Mutating a minibinder against a Levilactobacillus HTH protein

The target is an HTH cro/C1-type domain-containing protein from Levilactobacillus.

Target sequence: MANISFDDFLNDRLNDPQERKLFEEANVKFEVGYQLYQARQKANLSRQQLAQKVGLSANDIGQIERGEEVPLKTLQQVANGLDLKLTWNLESIIS

Starting minibinder: SIREALEILAEAAKYPDPIDVFLAGLAEQGIHVAKDQFLNAKHGKLFTRMLKHVARVNKEEAEDN

The predicted pose of the binder on its target:
């Protein structure tokens, strides 16, 4: 079978607004999980230690770091356990 | 579909060679991408970053257990 370009595959799917929305949501969740993972590593805490500190399970921490869906309240709890202040911005896509 | 690609990513990240497993998973869905082409593509670099990160988290979990 002939190989195709991954960018061509992705760009074709991103022409569909629902596919693009799903991709953008995944990117945001990945970045949140990545930043929390990095912060935990910098704090020299294991997943179990952070989980115990914030009242979650080690599995919960892993799910969040992998970019799985997480309630805002839970993000706040994890950030507090890492001595971080959770802030966010909303930017206009059109303007 | 992008949902299917992301599901394949999540499964592939459980293995020691997540990029190879990811590409094999795409091939199962009829999407045949050469590894060199994937690694050099813009979105391929993005997916590589995601695969490596998720695989690292999974590896830490396995080592903790």
């Amino acid at each position: 079978m002939a190989n195709i370009s991954f960018d061509d595959f992705l760009n074709d799917r991103l022409n569909d607004p629902q596919e693009r929305k799903l991709f953008e949501e995944a990117n945001v969740k990945f970045e949140v999980g990545y930043q929390l993972y990095q912060a935990r590593q910098k704090a020299n805490l294991s997943r179990q230690q952070l989980a115990q500190k914030v009242g979650l399970s080690a599995n919960d921490i892993g799910q969040i770091e992998r970019g799985e869906e997480v309630p805002l309240k839970t993000l706040q709890q994890v950030a507090n356990g890492l001595d971080l202040k959770l802030t966010w911005n909303l930017e206009s896509i059109i303007s | 579909s992008i949902r299917e690609a992301l599901e394949i990513l999540a499964e592939a990240a459980k293995y020691p060679d997540p990029i190879d497993v990811f590409l094999a998973g795409l091939a199962e869905q009829g999407i045949h991408v050469a590894k060199d082409q994937f690694l050099n593509a813009k979105h391929g670099k993005l997916f590589t970053r995601m695969l490596k990160h998720v695989a690292r988290v999974n590896k830490e979990e396995a080592e903790d257990n």

All structures and binding changes here are a computational model's predictions, not laboratory observations.

What happens with leucine in place of Met50, serine in place of Asn58 and glutamine in place of Glu61, all in the binder's fourth helix? Met50 rests on the target's Phe30, Asn58 hydrogen-bonds to its Arg66, and Glu61 forms salt bridges with its Arg47 and Arg66. Predicted binding is weaker, so the starting design remains the current lead. Gln61 still hydrogen-bonds to Arg66 and Leu50 still meets Phe30, but Ser58 only grazes Arg66, and the binder's Arg49 and His53 leave Phe30. That looser fit may be the cost.

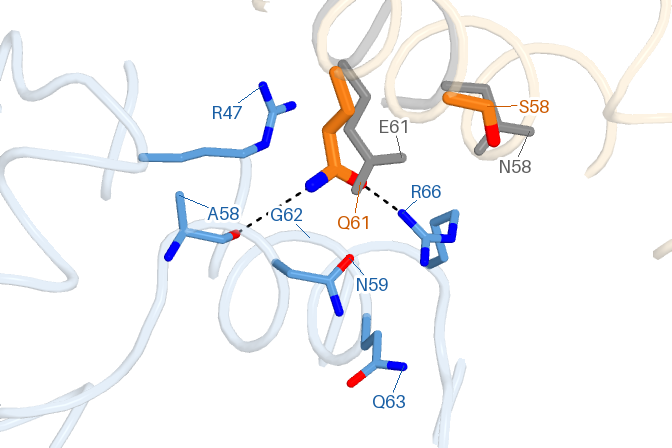
Glutamine in place of Glu61 and serine in place of Asn58 near the target's Arg47 and Arg66, with old side chains gray, new ones orange and target residues blue. These views use one predicted model apiece and draw its polar contacts as dashes; the text goes by what most predictions agree on, which may be fewer bonds.

How about methionine in place of Arg49, glutamate in place of Val54 and arginine in place of Glu60? On this same helix, Arg49 pairs with the target's Glu31, Val54 touches its Arg66, and Glu60 engages its Tyr37, Arg40 and Gln41. The variant ranks far worse and is dropped. The model cannot place it reliably, so its contacts are unknown. Removing one charge pair while bringing a positive charge toward Arg40 is a plausible cause.

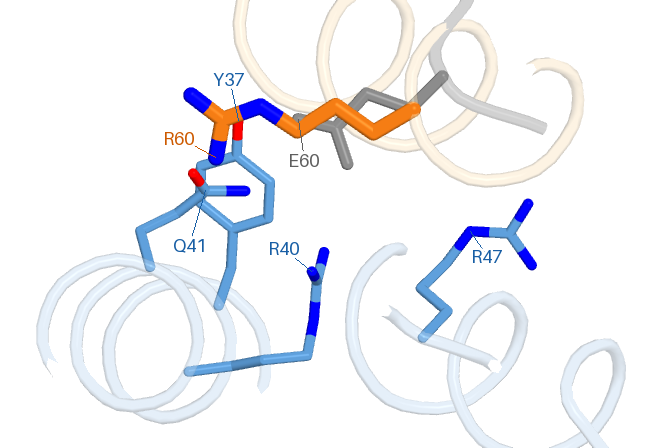
Arginine in place of Glu60, overlaid on the earlier pose, with the target's Tyr37, Arg40, Gln41 and Arg47.

What follows from histidine in place of Tyr15, glycine in place of Ala41 and phenylalanine in place of His43? In the binder's loops, Tyr15 has no lasting contact and Ala41 brushes the target's Asp7. His43, in the fourth helix, hydrogen-bonds to Asp7 and lies against the target's Phe6, Leu10 and Phe23. Predicted affinity holds level, and nothing is kept. Phe43 also reaches the target's Leu14 but cannot make a side-chain hydrogen bond, perhaps an even trade.

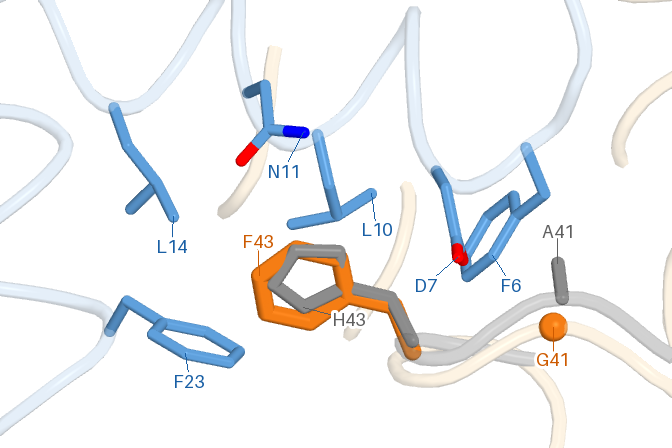
Phenylalanine in place of His43 and glycine in place of Ala41, with the target's Phe6, Asp7, Leu10 and Phe23.

What do leucine in place of Ala5 and serine in place of Ala41 do? Ala5, in the binder's first helix, has no stable contact, and Ala41 just skims the target's Asp7. Predicted binding is stronger, and both mutations enter the current lead. Leu5 reaches the target's Phe6 and Phe9, Ser41 stays marginal, and the binder's His43 gains a hydrogen bond to the target's Asn11. Covering aromatic rings with leucine is the likeliest benefit, though the mutations are not tested separately.

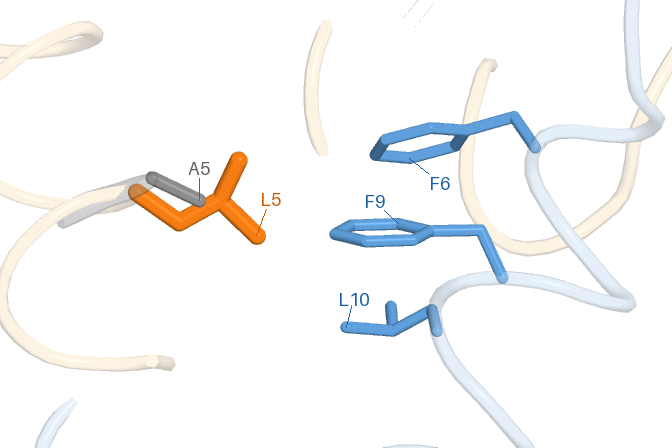
Leucine in place of Ala5, with the target's Phe6, Phe9 and Leu10.

How does the binder fare with valine in place of Lys42 and lysine in place of Arg49? Lys42, at the start of the fourth helix, hydrogen-bonds through its backbone to the target's Asp7, while Arg49 meets the target's Phe30 and Glu31. The ranking is about the same, and the current lead stands. Val42 keeps the backbone bond, and Lys49 keeps the salt bridge and adds the target's Tyr34. Either positive side chain apparently serves at 49.

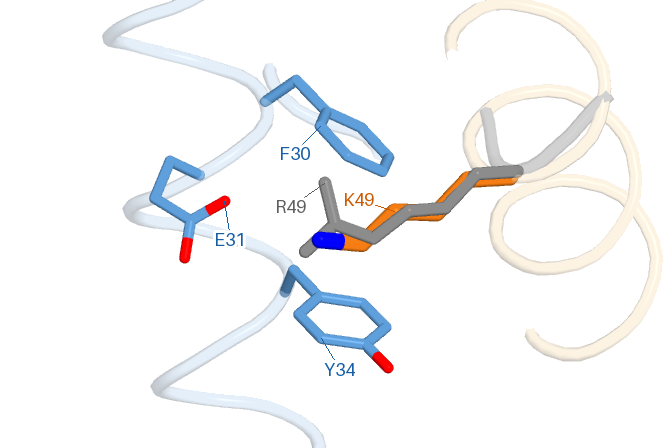
Lysine in place of Arg49, with the target's Phe30, Glu31 and Tyr34.

What comes of phenylalanine in place of both Leu6 and Glu61? Leu6, in the first helix, touches the target's Ala26, and Glu61 pairs with its Arg47 and Arg66. Predicted affinity scarcely moves, so neither is adopted. The binder's new Phe6 adds the target's Phe23, while Phe61 lies against its Arg47, Ala58 and Asn59. New packing may offset the lost salt bridges, or those bridges may contribute little.

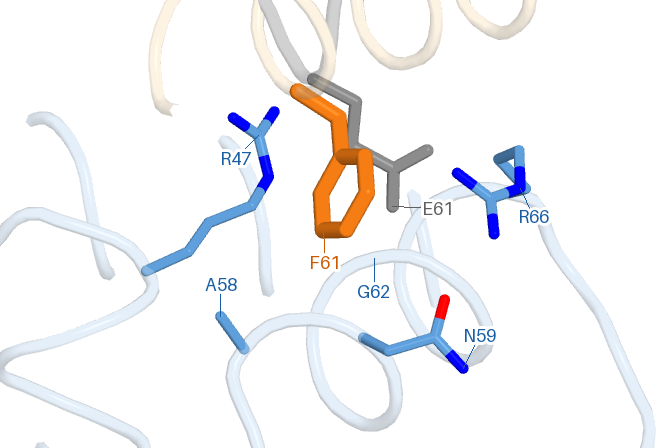
Phenylalanine in place of Glu61, with the target's Arg47, Ala58, Asn59 and Arg66.

What if we put phenylalanine in place of Gln37, isoleucine in place of Phe38 and glutamate in place of Lys42? In the third helix, Gln37 meets the target's Ser5 and the backbone of its Phe6, and Phe38 leans on that Phe6. Lys42 makes its backbone bond to the target's Asp7. Predicted affinity decreases sharply, and all are discarded. Phe37 and Ile38 make no lasting contact, and Glu42 loses the backbone bond. Uncovering Phe6 and setting an acid beside Asp7 may both hurt.

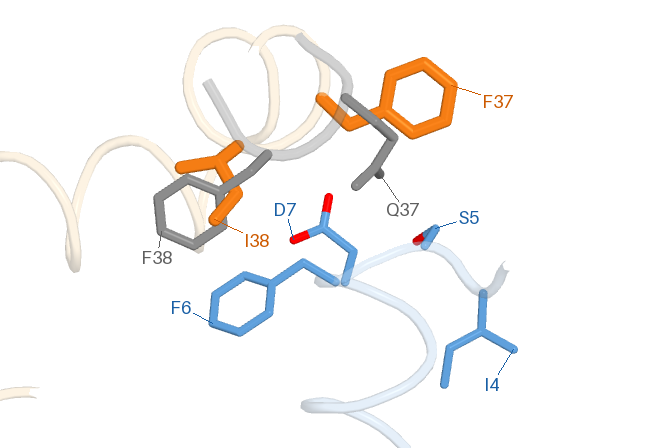
Phenylalanine in place of Gln37 and isoleucine in place of Phe38, with the target's Ile4, Ser5, Phe6 and Asp7.

Where do glutamate in place of Ile2 and phenylalanine in place of Ile31 take us? Ile2, in the first helix, sits among the target's Leu14, Glu19, Leu22 and Phe23, and the loop residue Ile31 touches its Phe9. Predicted binding is essentially unchanged, and the current lead stays. Glu2 retains those neighbors despite sharing Glu19's charge, and Phe31 also reaches the target's Ile4. A small penalty and a small gain could be cancelling.

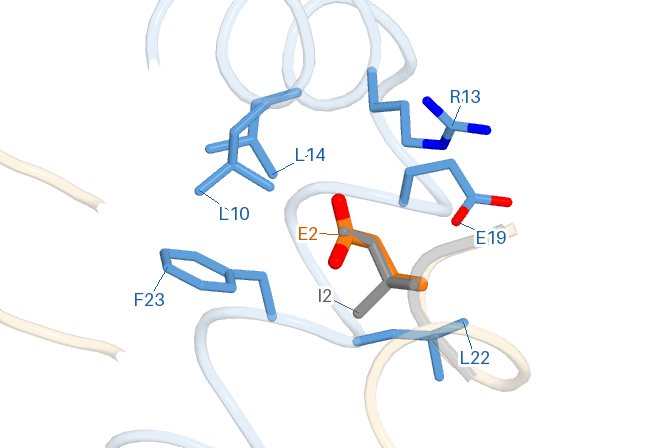
Glutamate in place of Ile2, with the target's Leu14, Glu19, Leu22 and Phe23.

What about leucine in place of Phe22, glycine in place of Ser41 and aspartate in place of Glu60? Phe22, in the second helix, contacts the target's Phe6, Ser41 hardly reaches the target, and Glu60 engages its Tyr37 and Arg40. This variant ranks worse and is set aside. Leu22 leaves Phe6, and Asp60 keeps a hydrogen bond to Tyr37 but loses the salt bridge. Both replacements are probably too short, whereas glycine at 41 has appeared before without evident harm.

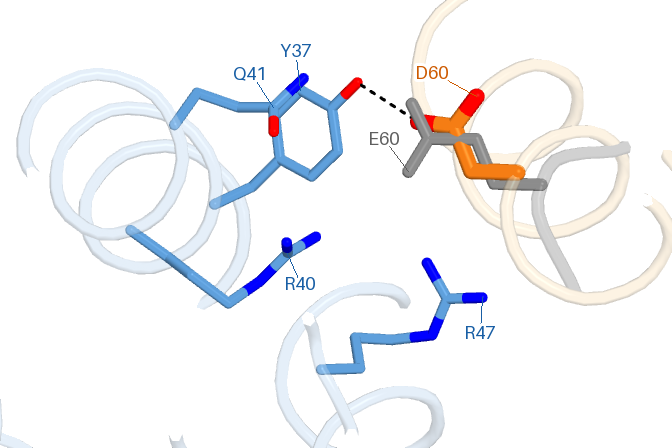
Aspartate in place of Glu60, with the target's Tyr37, Arg40, Gln41 and Arg47.

How does the design respond to tryptophan in place of Phe38 and isoleucine in place of Leu46? Phe38 covers the target's Phe6, and Leu46, in the fourth helix, covers its Phe23. Predicted affinity decreases, and neither mutation survives. Trp38 still meets Phe6, but the binder's Phe22 no longer does, and Ile46 only brushes Phe23. The bigger ring may crowd its neighbor, and isoleucine's branching may shorten its reach.

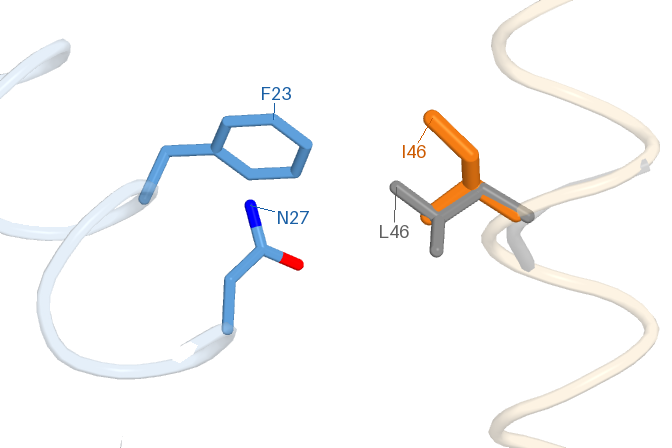
Isoleucine in place of Leu46, with the target's Phe23 and Asn27.

What is the effect of aspartate in place of Gln37, phenylalanine in place of His43 and lysine in place of Met50? Gln37 touches the target's Ser5 and Phe6, His43 its Phe6, Asp7, Leu10 and Asn11, and Met50 its Phe30. The design ranks better and becomes the current lead, carrying all these mutations. Asp37 has no lasting contact, Phe43 extends to the target's Leu14 and Phe23, and the binder's Ser41 now hydrogen-bonds to Asp7. Lys50 stays on Phe30 and hydrogen-bonds to the target's Asn27. Its greasy stem and polar tip could explain the gain, but this round cannot assign credit.

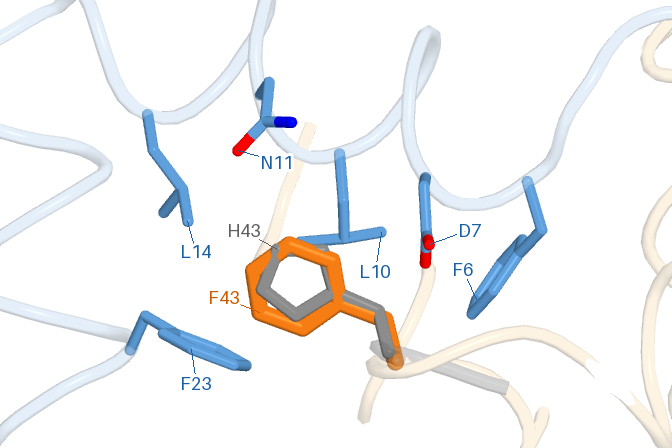
Phenylalanine in place of His43, with the target's Phe6, Leu10, Asn11, Leu14 and Phe23.

What happens with isoleucine in place of Val33, lysine in place of Leu39 and histidine in place of Phe43? Val33, in a loop, touches the target's Phe6, Leu39 in the third helix has no regular partner, and Phe43 spans the target's Phe6, Leu10, Leu14 and Phe23. Predicted binding stays level, as does the choice of current lead. Ile33 keeps Phe6, Lys39 stays clear, and His43 exchanges Leu14 and Phe23 for a hydrogen bond to the target's Asn11. Phenylalanine alone therefore seems unlikely to explain the previous round's gain.

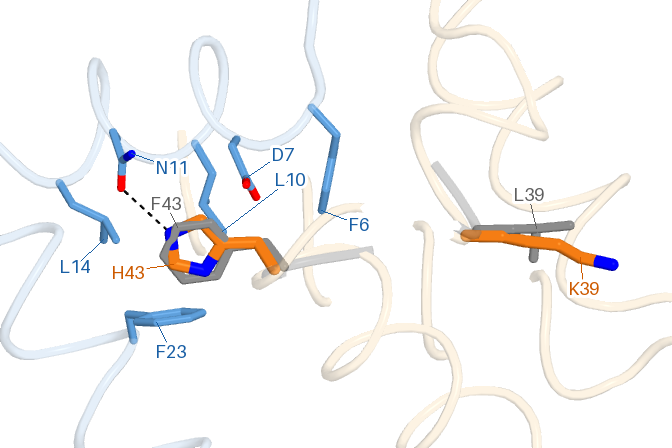
Histidine in place of Phe43 and lysine in place of Leu39, with the target's Phe6, Asp7, Leu10 and Asn11.

What do we get from alanine in place of Lys42, tyrosine in place of Arg56 and phenylalanine in place of Asn58? Along the fourth helix, these hydrogen-bond to the target's Asp7, Tyr37 and Arg66, respectively. Predicted binding is much weaker, and the variant is dropped. Ala42 preserves the backbone bond, but Tyr56 and Phe58 merely lean on their partners, and the binder's Val57 leaves Tyr37. Bulky rings seem to be poor substitutes for hydrogen bonds in this polar region.

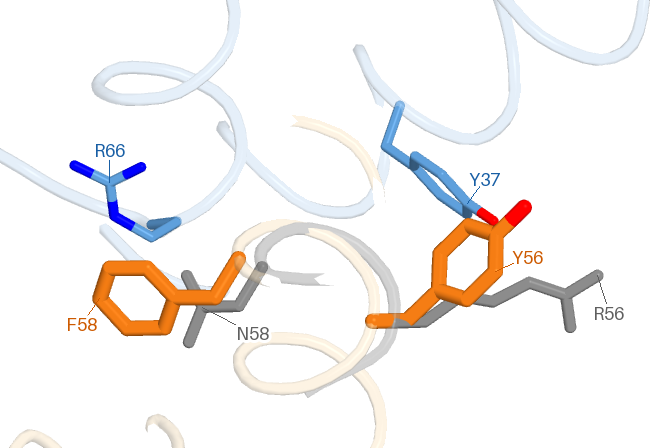
Phenylalanine in place of Asn58 and tyrosine in place of Arg56, with the target's Tyr37 and Arg66.

And alanine in place of Val33, phenylalanine in place of Leu46 and leucine in place of His53? Val33 touches the target's Phe6 and Leu46 its Phe23. His53, midway along the fourth helix, nestles among the target's Phe30, Tyr34 and Tyr37 and hydrogen-bonds to the backbone of its Glu65. The variant ranks far worse and goes no further. Phe46 holds Phe23, but Ala33 and the binder's Phe22 slip off Phe6, and Leu53 loses both Phe30 and the hydrogen bond. Either site could account for the decline.

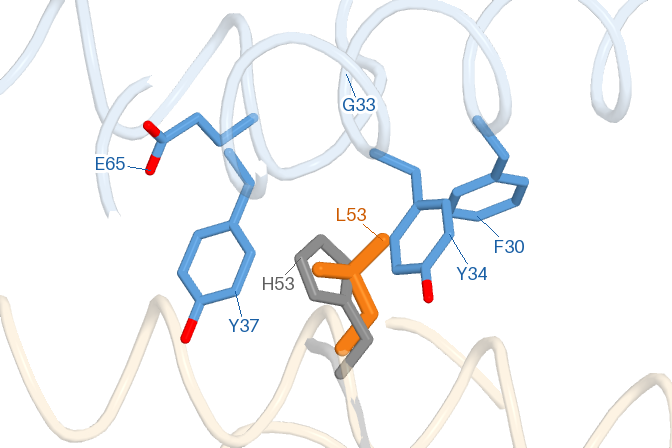
Leucine in place of His53, with the target's Phe30, Tyr34, Tyr37 and Glu65.

What results from leucine in place of Ile2 and methionine in place of His53? Ile2 contacts the target's Leu14, Glu19, Leu22 and Phe23, while His53 joins its aromatic cluster to its Glu65 backbone. Predicted affinity decreases steeply, leaving the current lead in place. Leu2 gives up Leu14, and Met53, like leucine before it, loses the target's Phe30 and the hydrogen bond. That shared loss suggests histidine matters as a flat ring that can also hydrogen-bond.

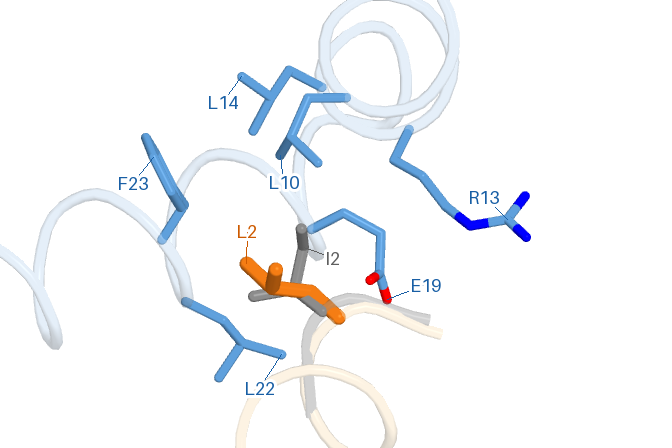
Leucine in place of Ile2, with the target's Leu14, Glu19, Leu22 and Phe23.

What does histidine in place of both Tyr15 and Asn40 do? Neither the loop residue Tyr15 nor Asn40, in the third helix, contacts the target consistently. The ranking hardly shifts, and the mutations are left behind. The histidines find no partners either, presumably because both positions lie outside the interface.

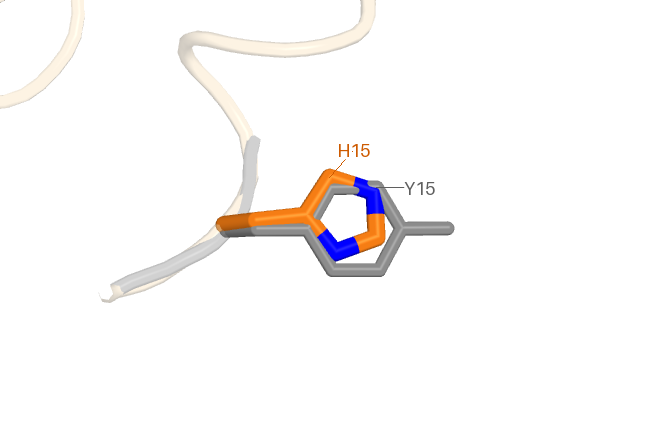
Histidine in place of Tyr15, with no target residue near enough to draw.

How do alanine in place of Ser1 and glutamine in place of Ala34 fare? Ser1, at the binder's tip, skims the target's Arg13 and Glu19, and Ala34, in a loop, skims its Asn3. Predicted affinity is about the same, so neither is taken up. Ala1 meets Arg13 and bonds to Glu19 through its backbone, while Gln34 hydrogen-bonds to Asn3. Such peripheral contacts may gain little over contact with water.

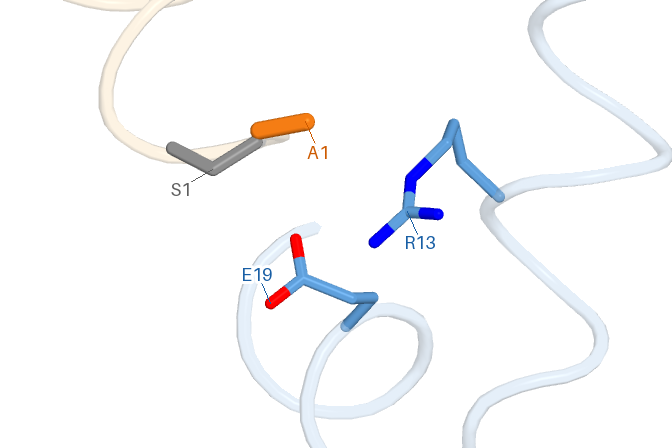
Alanine in place of Ser1, with the target's Arg13 and Glu19.

What about valine in place of Ile31, histidine in place of Phe43 and isoleucine in place of Thr48? Ile31 touches the target's Ile4 and Phe9, Phe43 covers the patch around its Leu10, and Thr48, in the fourth helix, has no lasting contact. Predicted binding shows no real change, and the current lead is retained. Val31 keeps its partners, Ile48 finds none, and His43 again swaps some packing for a bond to the target's Asn11. The two rings appear interchangeable here.

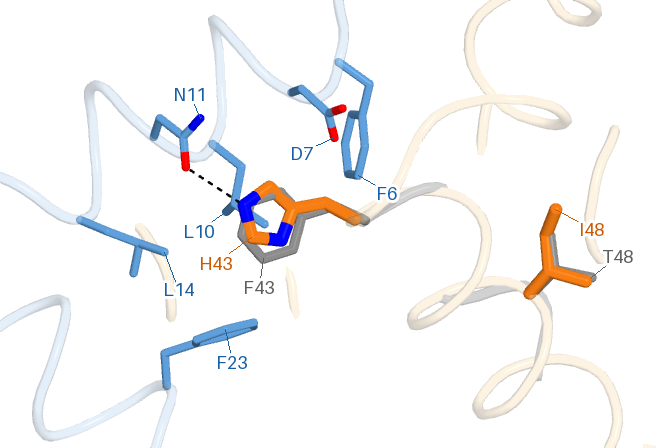
Histidine in place of Phe43 and isoleucine in place of Thr48, with the target's Phe6, Asp7, Leu10 and Asn11.

The best design overall comes from the eleventh round and carries Leu5, Asp37, Ser41, Phe43 and Lys50. It ranks far better than the start, and the model is confident of its interface.

Final sequence: SIRELLEILAEAAKYPDPIDVFLAGLAEQGIHVAKDDFLNSKFGKLFTRKLKHVARVNKEEAEDN

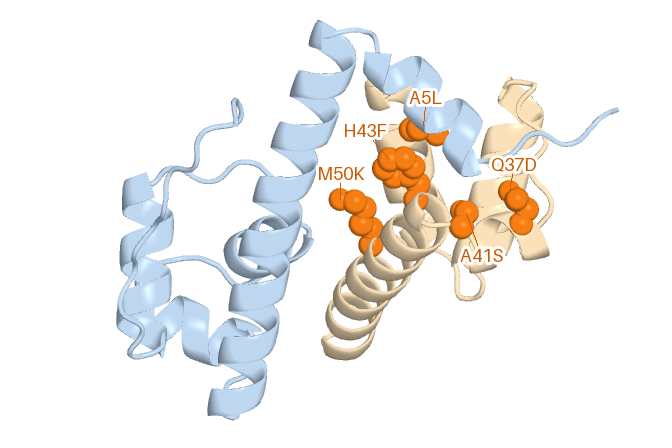
The final complex, with the target pale blue, the binder pale orange and side chains that differ from the start as orange spheres.

So what does this target want? Allowing that mutations always came in groups, the predictions favor close hydrophobic cover of its Phe6, Phe9, Leu10 and Phe23. On the binder, that means leucine at 5 and 46, phenylalanine at 22 and 38, valine or isoleucine at 33, and phenylalanine or histidine at 43.

Further along the fourth helix, they favor side chains that combine packing with polar bonds: a positive residue at 49 for the target's Glu31, lysine at 50 for its Asn27 and Phe30, and histidine at 53 for its aromatic cluster and Glu65 backbone. The binder's Arg56, Asn58 and Glu60 suit the target's Tyr37, Arg66 and Arg40.

The predictions argue against shrinking the side chains around the target's Phe6, and, on the binder, against an acid at 42, a purely hydrophobic residue at 53, bulky rings at 56 and 58, and shortening or reversing the charged side chain at 60.